The target was an addiction module antidote protein of the HigA family, from Burkholderiales.

Target sequence: MFKNGMRPIHPGEILVEDYIKPMGVSVRAVSLALHVPYSRLSEITKGERGVSADTALRLERYFGSEAQGWLNLQSAYDLRIAEMSAGKAIAKAIKPLASTT

Starting minibinder sequence: SYYEAAEGLKRRLLQVLEEFLAKPEGAKLSPAEMARLQLAVNTLRRALERFARDIKEDGESGEVVETYKQLKAAFEKLAKRVRERFGV

The predicted pose of the binder on its target:
């Protein structure tokens, strides 16, 4: 469950590994139950689409997993991706306020 | 009663979480790993709370036994996954 804490973990991976697989449901069955297009859910499970607030609310209703929790996972993923892509440049360009005094 | 059993599972869930977080591996969780764990724990806690509320409001129905079995199984799976963090 908690491997390689430095790699980005997309919410779709968590959806598949912690919810879909353990409960034995198909991605298609989930998309039908959520009343969303199959493509939306499929792209989420593949890591190609983020979990929006709308999808988070539907997941909360269906799985019982709080919408805020899904959004927190999405924010953690987005932050990790930004760190990997721009983190060094940001650190080089911007001084902490305390260090400038 | 099944109400008391559900309250007991909630306490055990908190105990399992506390034991894990006290270990070196638990103290090293990334923000993403912590968010994942919290989502899983809160999902089960809320399910237990709904179960207990339904009993309090509607009494014990014929479905109570099967629902409790499912909640207990979900607890055992979550507890196992938490304890196995050393191997995952």
């Amino acid at each position: 469950m908690f491997k390689n804490g430095m790699r980005p973990i997309h919410p779709g991976e968590i959806l598949v590994e912690d919810y879909i697989k353990p409960m034995g449901v198909s991605v298609r069955a989930v998309s039908l139950a959520l009343h969303v297009p199959y493509s939306r859910l499929s792209e989420i499970t593949k890591g190609e689409r983020g979990v929006s607030a709308d999808t988070a609310l539907r997941l909360e209703r269906y799985f019982g997993s709080e919408a805020q929790g899904w959004l927190n996972l999405q924010s953690a993923y987005d932050l990790r991706i930004a760190e990997m892509s721009a983190g060094k440049a940001i650190a080089k360009a911007i001084k902490p306020l305390a260090s400038t005094t | 009663s099944y109400y008391e059993a559900a309250e007991g599972l909630k306490r055990r869930l908190l105990q399992v979480l506390e034991e894990f977080l006290a270990k070196p591996e638990g103290a090293k969780l990334s923000p993403a790993e912590m968010a994942r764990l919290q989502l899983a724990v809160n999902t089960l806690r809320r399910a237990l709370e709904r179960f207990a509320r339904d009993i309090k409001e509607d009494g014990e129905s014929g479905e109570v036994v099967e629902t409790y079995k499912q909640l207990k199984a979900a607890f055992e799976k979550l507890a196992k996954r938490v304890r196995e963090r050393f191997g995952v």

All structures and binding outcomes described here were computational predictions, and none was measured experimentally.

## Variant 1: position 5

Mutating A to S at position 5 of the binder left the ranking about the same. Neither side chain, in helix 1, made steady contact with the target, so the added hydroxyl had no evident partner. Binder S30 lost its contact with target G5, and the starting design remained the running best.

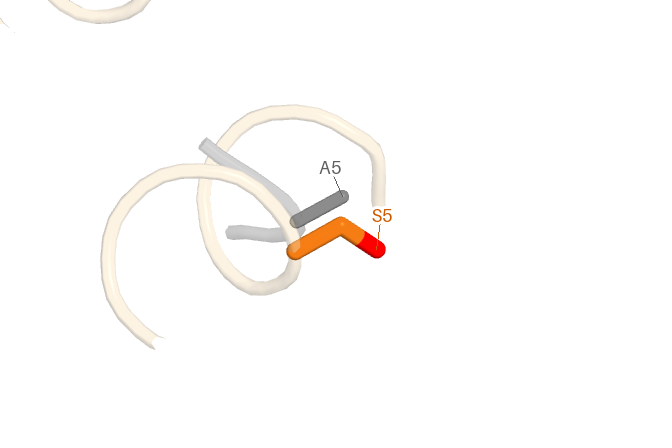
A to S at position 5, with the old side chain gray and the new one orange; target residues, blue in the close-ups, are too distant to appear here. These views use one predicted model apiece and draw its polar contacts as dashes; the discussion ignores those that don't recur across predictions.

## Variant 2: positions 51, 52 and 88

Together, F to W at position 51, A to R at position 52 and V to Q at position 88 scored below the running best and were discarded. None of these positions engaged the target before or after. Binder S30 again left target G5, but that loss had been tolerated in variant 1, so the contacts did not explain the decline.

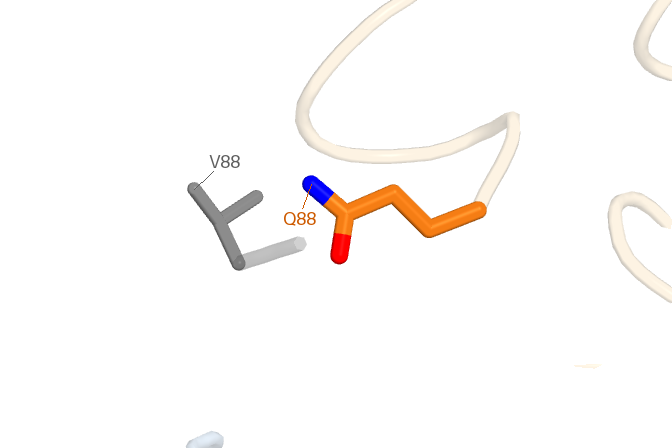
V to Q at position 88, with the old binder superimposed on the new pose and no target residue nearby.

## Variant 3: position 36

R to N at position 36 was predicted to diminish binding sharply and was rejected. From helix 2, the arginine had formed a salt bridge with target D18, hydrogen-bonded to the backbone of target M1 and rested against target F2 and I14. The variant could not be placed reliably on the target, plausibly because asparagine lacks both the charge and the reach.

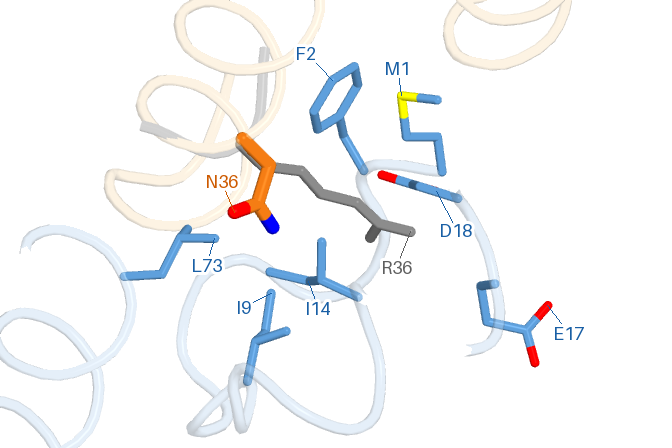
R to N at position 36, overlaid on the earlier pose with target M1, F2, I14 and D18.

## Variant 4: positions 36, 81 and 85

A variant combining R to H at position 36, R to K at position 81 and R to E at position 85 ranked far lower and was dropped. Binder R36 and R81 had both paired with the carboxylate of target D18, while binder R85 lay against target F2. No dependable binding mode emerged. Weaker charge pairing around D18 was a likely cause, although the mutations were not separated.

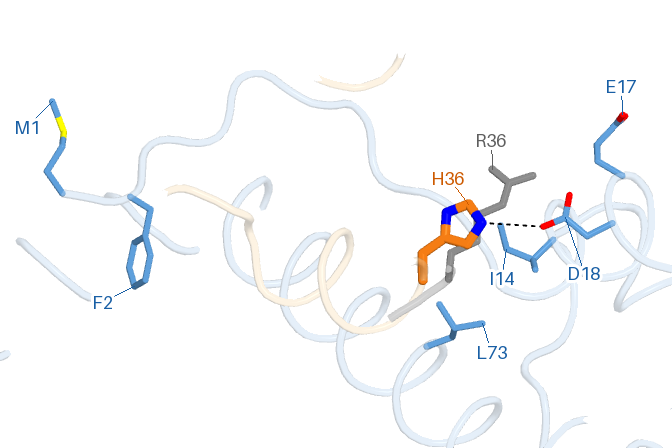
R to H at position 36, near target M1, F2, I14 and D18.

## Variant 5: position 39

The mutation L to K at position 39 was predicted to be severely damaging and was not kept. This helix 2 leucine had nestled among target Y19, S65, G69 and W70, and with lysine the modelled complex became uncertain. Burying a charge against this partly aromatic surface was probably costly.

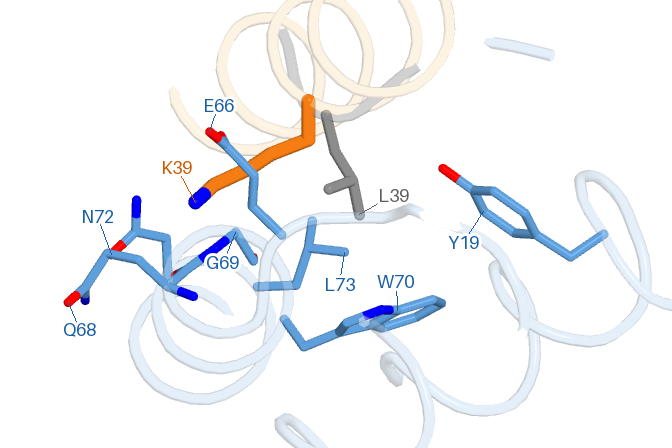
L to K at position 39, overlaid on the earlier pose with target Y19, G69, W70 and L73.

## Variant 6: position 63

E to P at position 63 was predicted to be tolerated, with no clear gain, and the running best was unchanged. This helix 3 site had no lasting target contact with either residue. The contact between binder S30 and target G5 disappeared, again at no apparent cost.

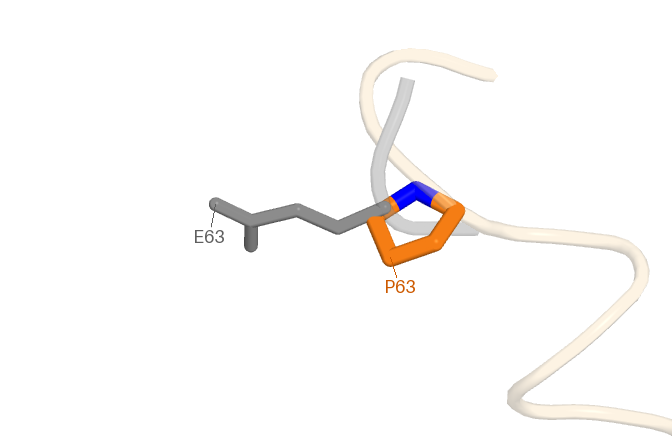
E to P at position 63, with no target residue close enough to draw.

## Variant 7: position 39

With L to Y at position 39, the design scored far below the running best and was set aside. No reliable complex was predicted. Since an aromatic ring fared as poorly as lysine, the site formed by target Y19, S65, G69 and W70 appeared to favor a side chain that was both compact and nonpolar.

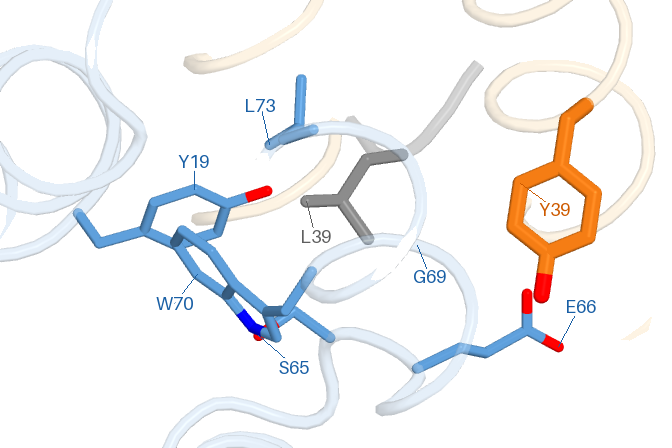
L to Y at position 39, overlaid on the earlier pose with target Y19, S65, G69 and W70.

## Variant 8: positions 8, 47 and 52

G to K at position 8, A to N at position 47 and A to R at position 52 were jointly predicted to boost binding, and all three entered the running best. Where alanine had made no steady contact, N47 in binder helix 2 hydrogen-bonded to the backbone of target F63. Binder K8 and R52 stayed clear of the target. Elsewhere, binder T43 gained contact with target Y19, and binder S30 lost target G5. An amide pairing with exposed backbone offered the simplest explanation, but N47 was never tested alone.

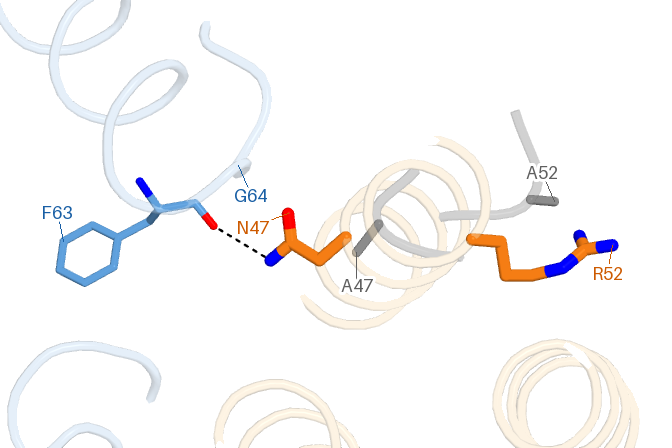
A to N at position 47 and A to R at position 52, with target F63 and G64.

## Variant 9: position 36

Changing R to Q at position 36 ranked far lower, so arginine stayed. Glutamine still touched target I14, and binder A35 gained contact with target L73, but the salt bridge to target D18 became a neutral hydrogen bond. Together with the asparagine result, this suggested that polarity alone could not replace the positive charge.

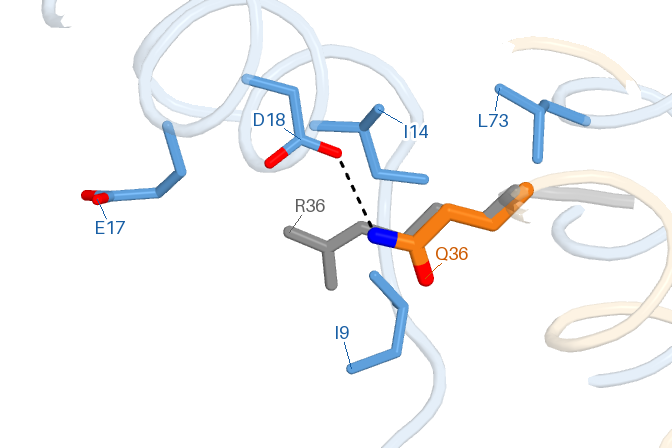
R to Q at position 36, with target I9, I14, E17, D18 and L73.

## Variant 10: position 77

K to V at position 77 scored above the running best and was carried forward. In helix 3, lysine had leaned on target P22 and hydrogen-bonded to its backbone. Valine kept only the nonpolar contact, while binder Q70 newly met target M23 and hydrogen-bonded to its backbone. A small hydrophobic side chain may have suited the proline ring and let the helix settle against the target.

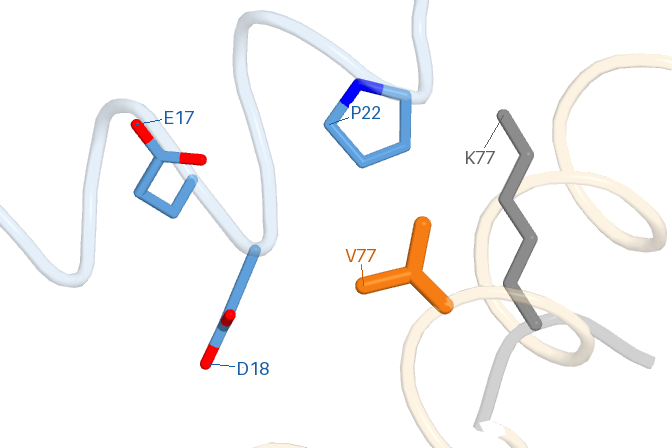
K to V at position 77, beside target E17, D18 and P22.

## Variant 11: position 29

L to E at position 29 was predicted to diminish binding and was not retained. Neither residue at this loop position touched the target consistently, so the contacts gave no explanation. The leucine may have helped support the binder's own loop.

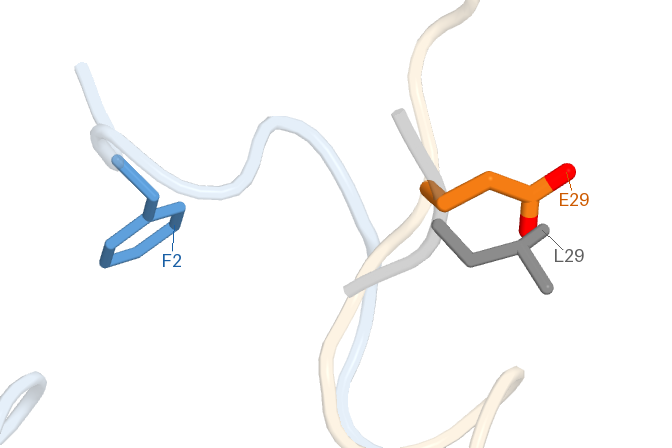
L to E at position 29, with target F2.

## Variant 12: positions 39, 40 and 70

The combination of L to R at position 39, A to G at position 40 and Q to I at position 70 was predicted to be highly damaging and was discarded. The binder's placement became unreliable. Arginine brought charge and bulk to the leucine site by target Y19 and W70. Glycine, which tends to loosen helices, replaced an alanine that had grazed target Y19, and the isoleucine side chain could not reproduce the hydrogen bond to target M23. Any of these could have contributed.

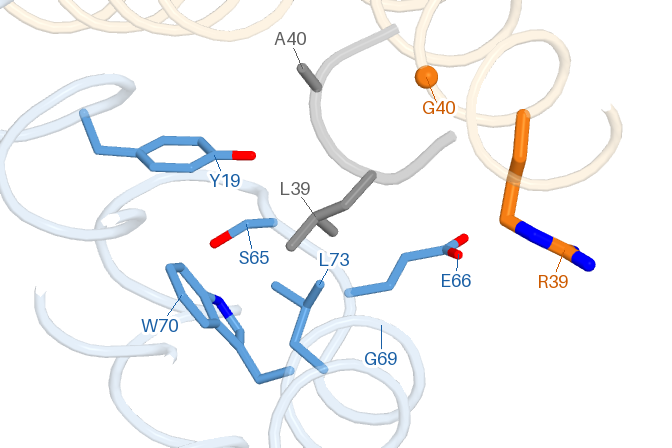
L to R at position 39 and A to G at position 40, overlaid on the earlier pose with target Y19, S65, G69 and W70.

## Variant 13: position 70

The variant with Q to E at position 70 scored far below the running best and was rejected. Glutamine had lain against target M23 and bonded to its backbone, whereas glutamate held no steady contact. The two are similar in shape, but a carboxylate cannot donate a hydrogen bond to a backbone carbonyl, which may account for the loss.

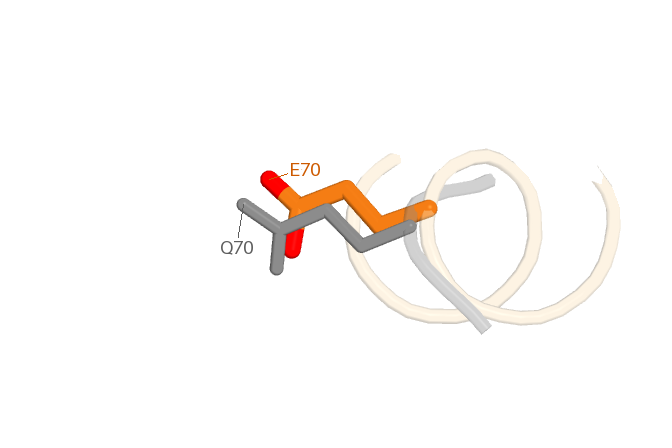
Q to E at position 70, with the old binder superimposed on the new pose and no target residue nearby.

## Variant 14: position 73

A to F at position 73 ranked lower and was not adopted. Both side chains touched target P22, but with phenylalanine, binder Q70 lost its hydrogen bond and packing with target M23. The larger ring may have held this part of helix 3 away from the target.

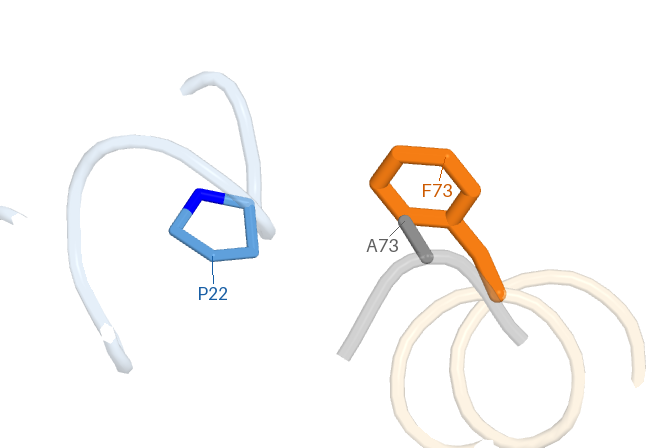
A to F at position 73, next to target P22.

## Variant 15: positions 33, 40 and 73

E to G at position 33, A to W at position 40 and A to V at position 73 were together predicted to diminish binding greatly, and none was kept. Glycine lost the glutamate's faint contact with target K3, N4 and G5. Tryptophan touched and hydrogen-bonded to target D18, where alanine had only brushed target Y19.

The binder also shifted. Its positions 70, 73 and 77 in helix 3 left target P22 and M23, while in helix 1, L9 reached target Y19 and M23, and R12 reached target P22. The bulky tryptophan may have forced this movement, but its effect was not isolated.

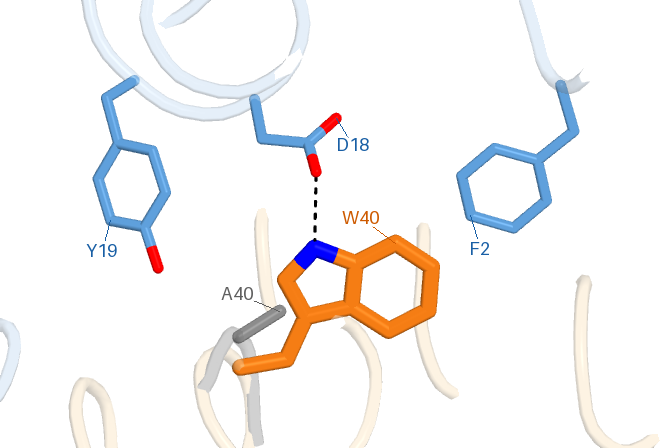
A to W at position 40, with target F2, D18 and Y19.

## Variant 16: position 81

Mutating R to Y at position 81 left the design ranked far lower, and arginine was retained. Its salt bridge from helix 3 to target D18 vanished, tyrosine found no replacement contact, and binder Q70 separated from target M23. In this pose, the charge pair probably helped anchor helix 3.

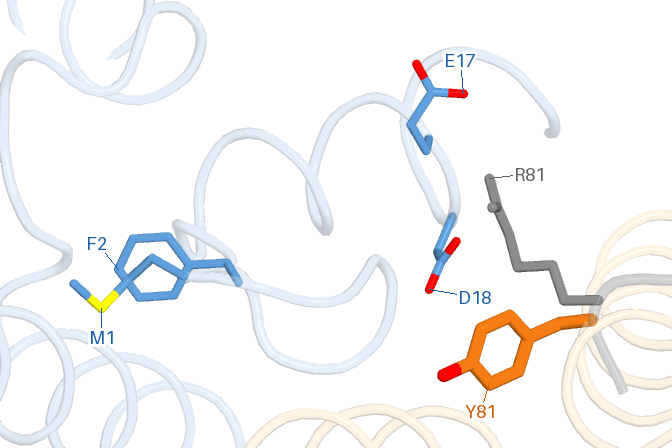
R to Y at position 81, with target M1, F2, E17 and D18.

## Variant 17: position 43

T to W at position 43 was predicted to be strongly damaging and was dropped. The helix 2 threonine had sat against target Y19 and S65. Tryptophan kept those contacts, added target M23 and G64, and hydrogen-bonded to the backbone of target F63, but binder R46 lost its salt bridge with target E60. The broader contact apparently did not compensate for crowding or for the lost charge pair.

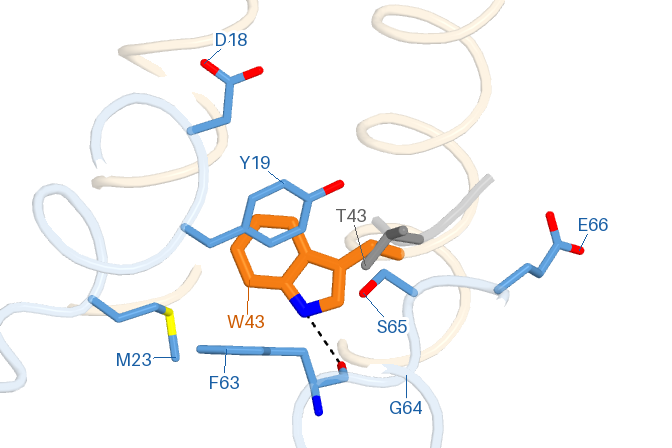
T to W at position 43, among target Y19, M23, F63, G64 and S65.

## Variant 18: position 23

K to L at position 23 was predicted to be advantageous and joined the running best. This loop residue had no steady target contact in either form, yet the pose changed. Binder L9 settled against target Y19 and M23, and binder R12 hydrogen-bonded to the backbone of target E17. In exchange, binder T43 stopped packing against target Y19, and binder Q70 released target M23. Recruiting helix 1 may have supplied the gain, though the contacts did not reveal how the loop mutation brought this about.

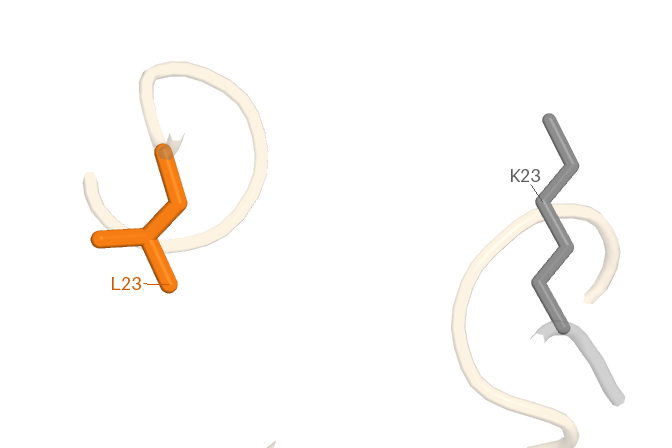
K to L at position 23, with the old binder superimposed on the new pose and no target residue nearby.

## Variant 19: position 12

R to K at position 12 scored about level with the running best and was not carried forward. Lysine still lay against target D18 and P22 but lacked arginine's salt bridge to D18 and hydrogen bond to the backbone of target E17. Binder T43 regained its packing with target Y19. Either the lost polar contacts contributed little or this packing offset them.

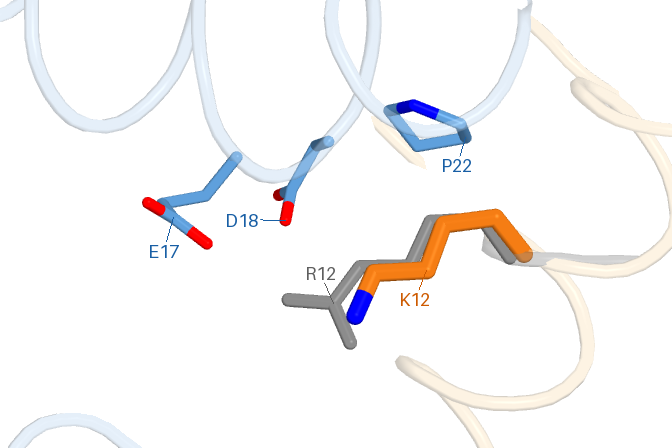
R to K at position 12, with target E17, D18 and P22.

## The final design and the target's preferences

The best design overall was variant 18, which ranked far higher than the start. It carried G to K at position 8, K to L at position 23, A to N at position 47, A to R at position 52 and K to V at position 77.

Final sequence: SYYEAAEKLKRRLLQVLEEFLALPEGAKLSPAEMARLQLAVNTLRRNLERFRRDIKEDGESGEVVETYKQLKAAFEVLAKRVRERFGV

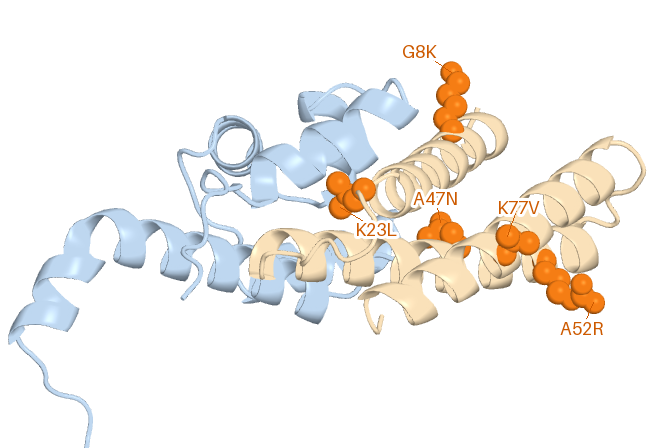
The final complex, with the target pale blue, the binder pale orange and the side chains that differ from the start as orange spheres.

The predictions favored an interface centered on binder helix 2. Its clearest preferences were arginine at position 36, paired with target D18, and a compact hydrophobic leucine at position 39, against target Y19, S65, G69 and W70. In the confidently modelled final complex, polar residues continued along this helix: N42 hydrogen-bonded to target E66, the small T43 to target Y19 and N47 to the backbone of target F63, while R46 formed salt bridges with target E60 and E66. At the other end, binder A32 met target I9, and binder A35 met target N72 and L73.

The predictions also favored covering target Y19, P22 and M23. In the final pose, binder helix 1 did so through the nonpolar A5, L9 and L13 and a long basic residue at position 12, where arginine and lysine ranked alike. Binder Q70, V77 and R81 were favored while helix 3 held this region, but were absent from the final interface.

The predictions argued against neutral replacements for the arginines at binder positions 36 and 81 when they paired with target D18, charged or aromatic residues at position 39, and great bulk at position 43. With helix 3 engaged, they also disfavored an acid at position 70 and a large ring at position 73.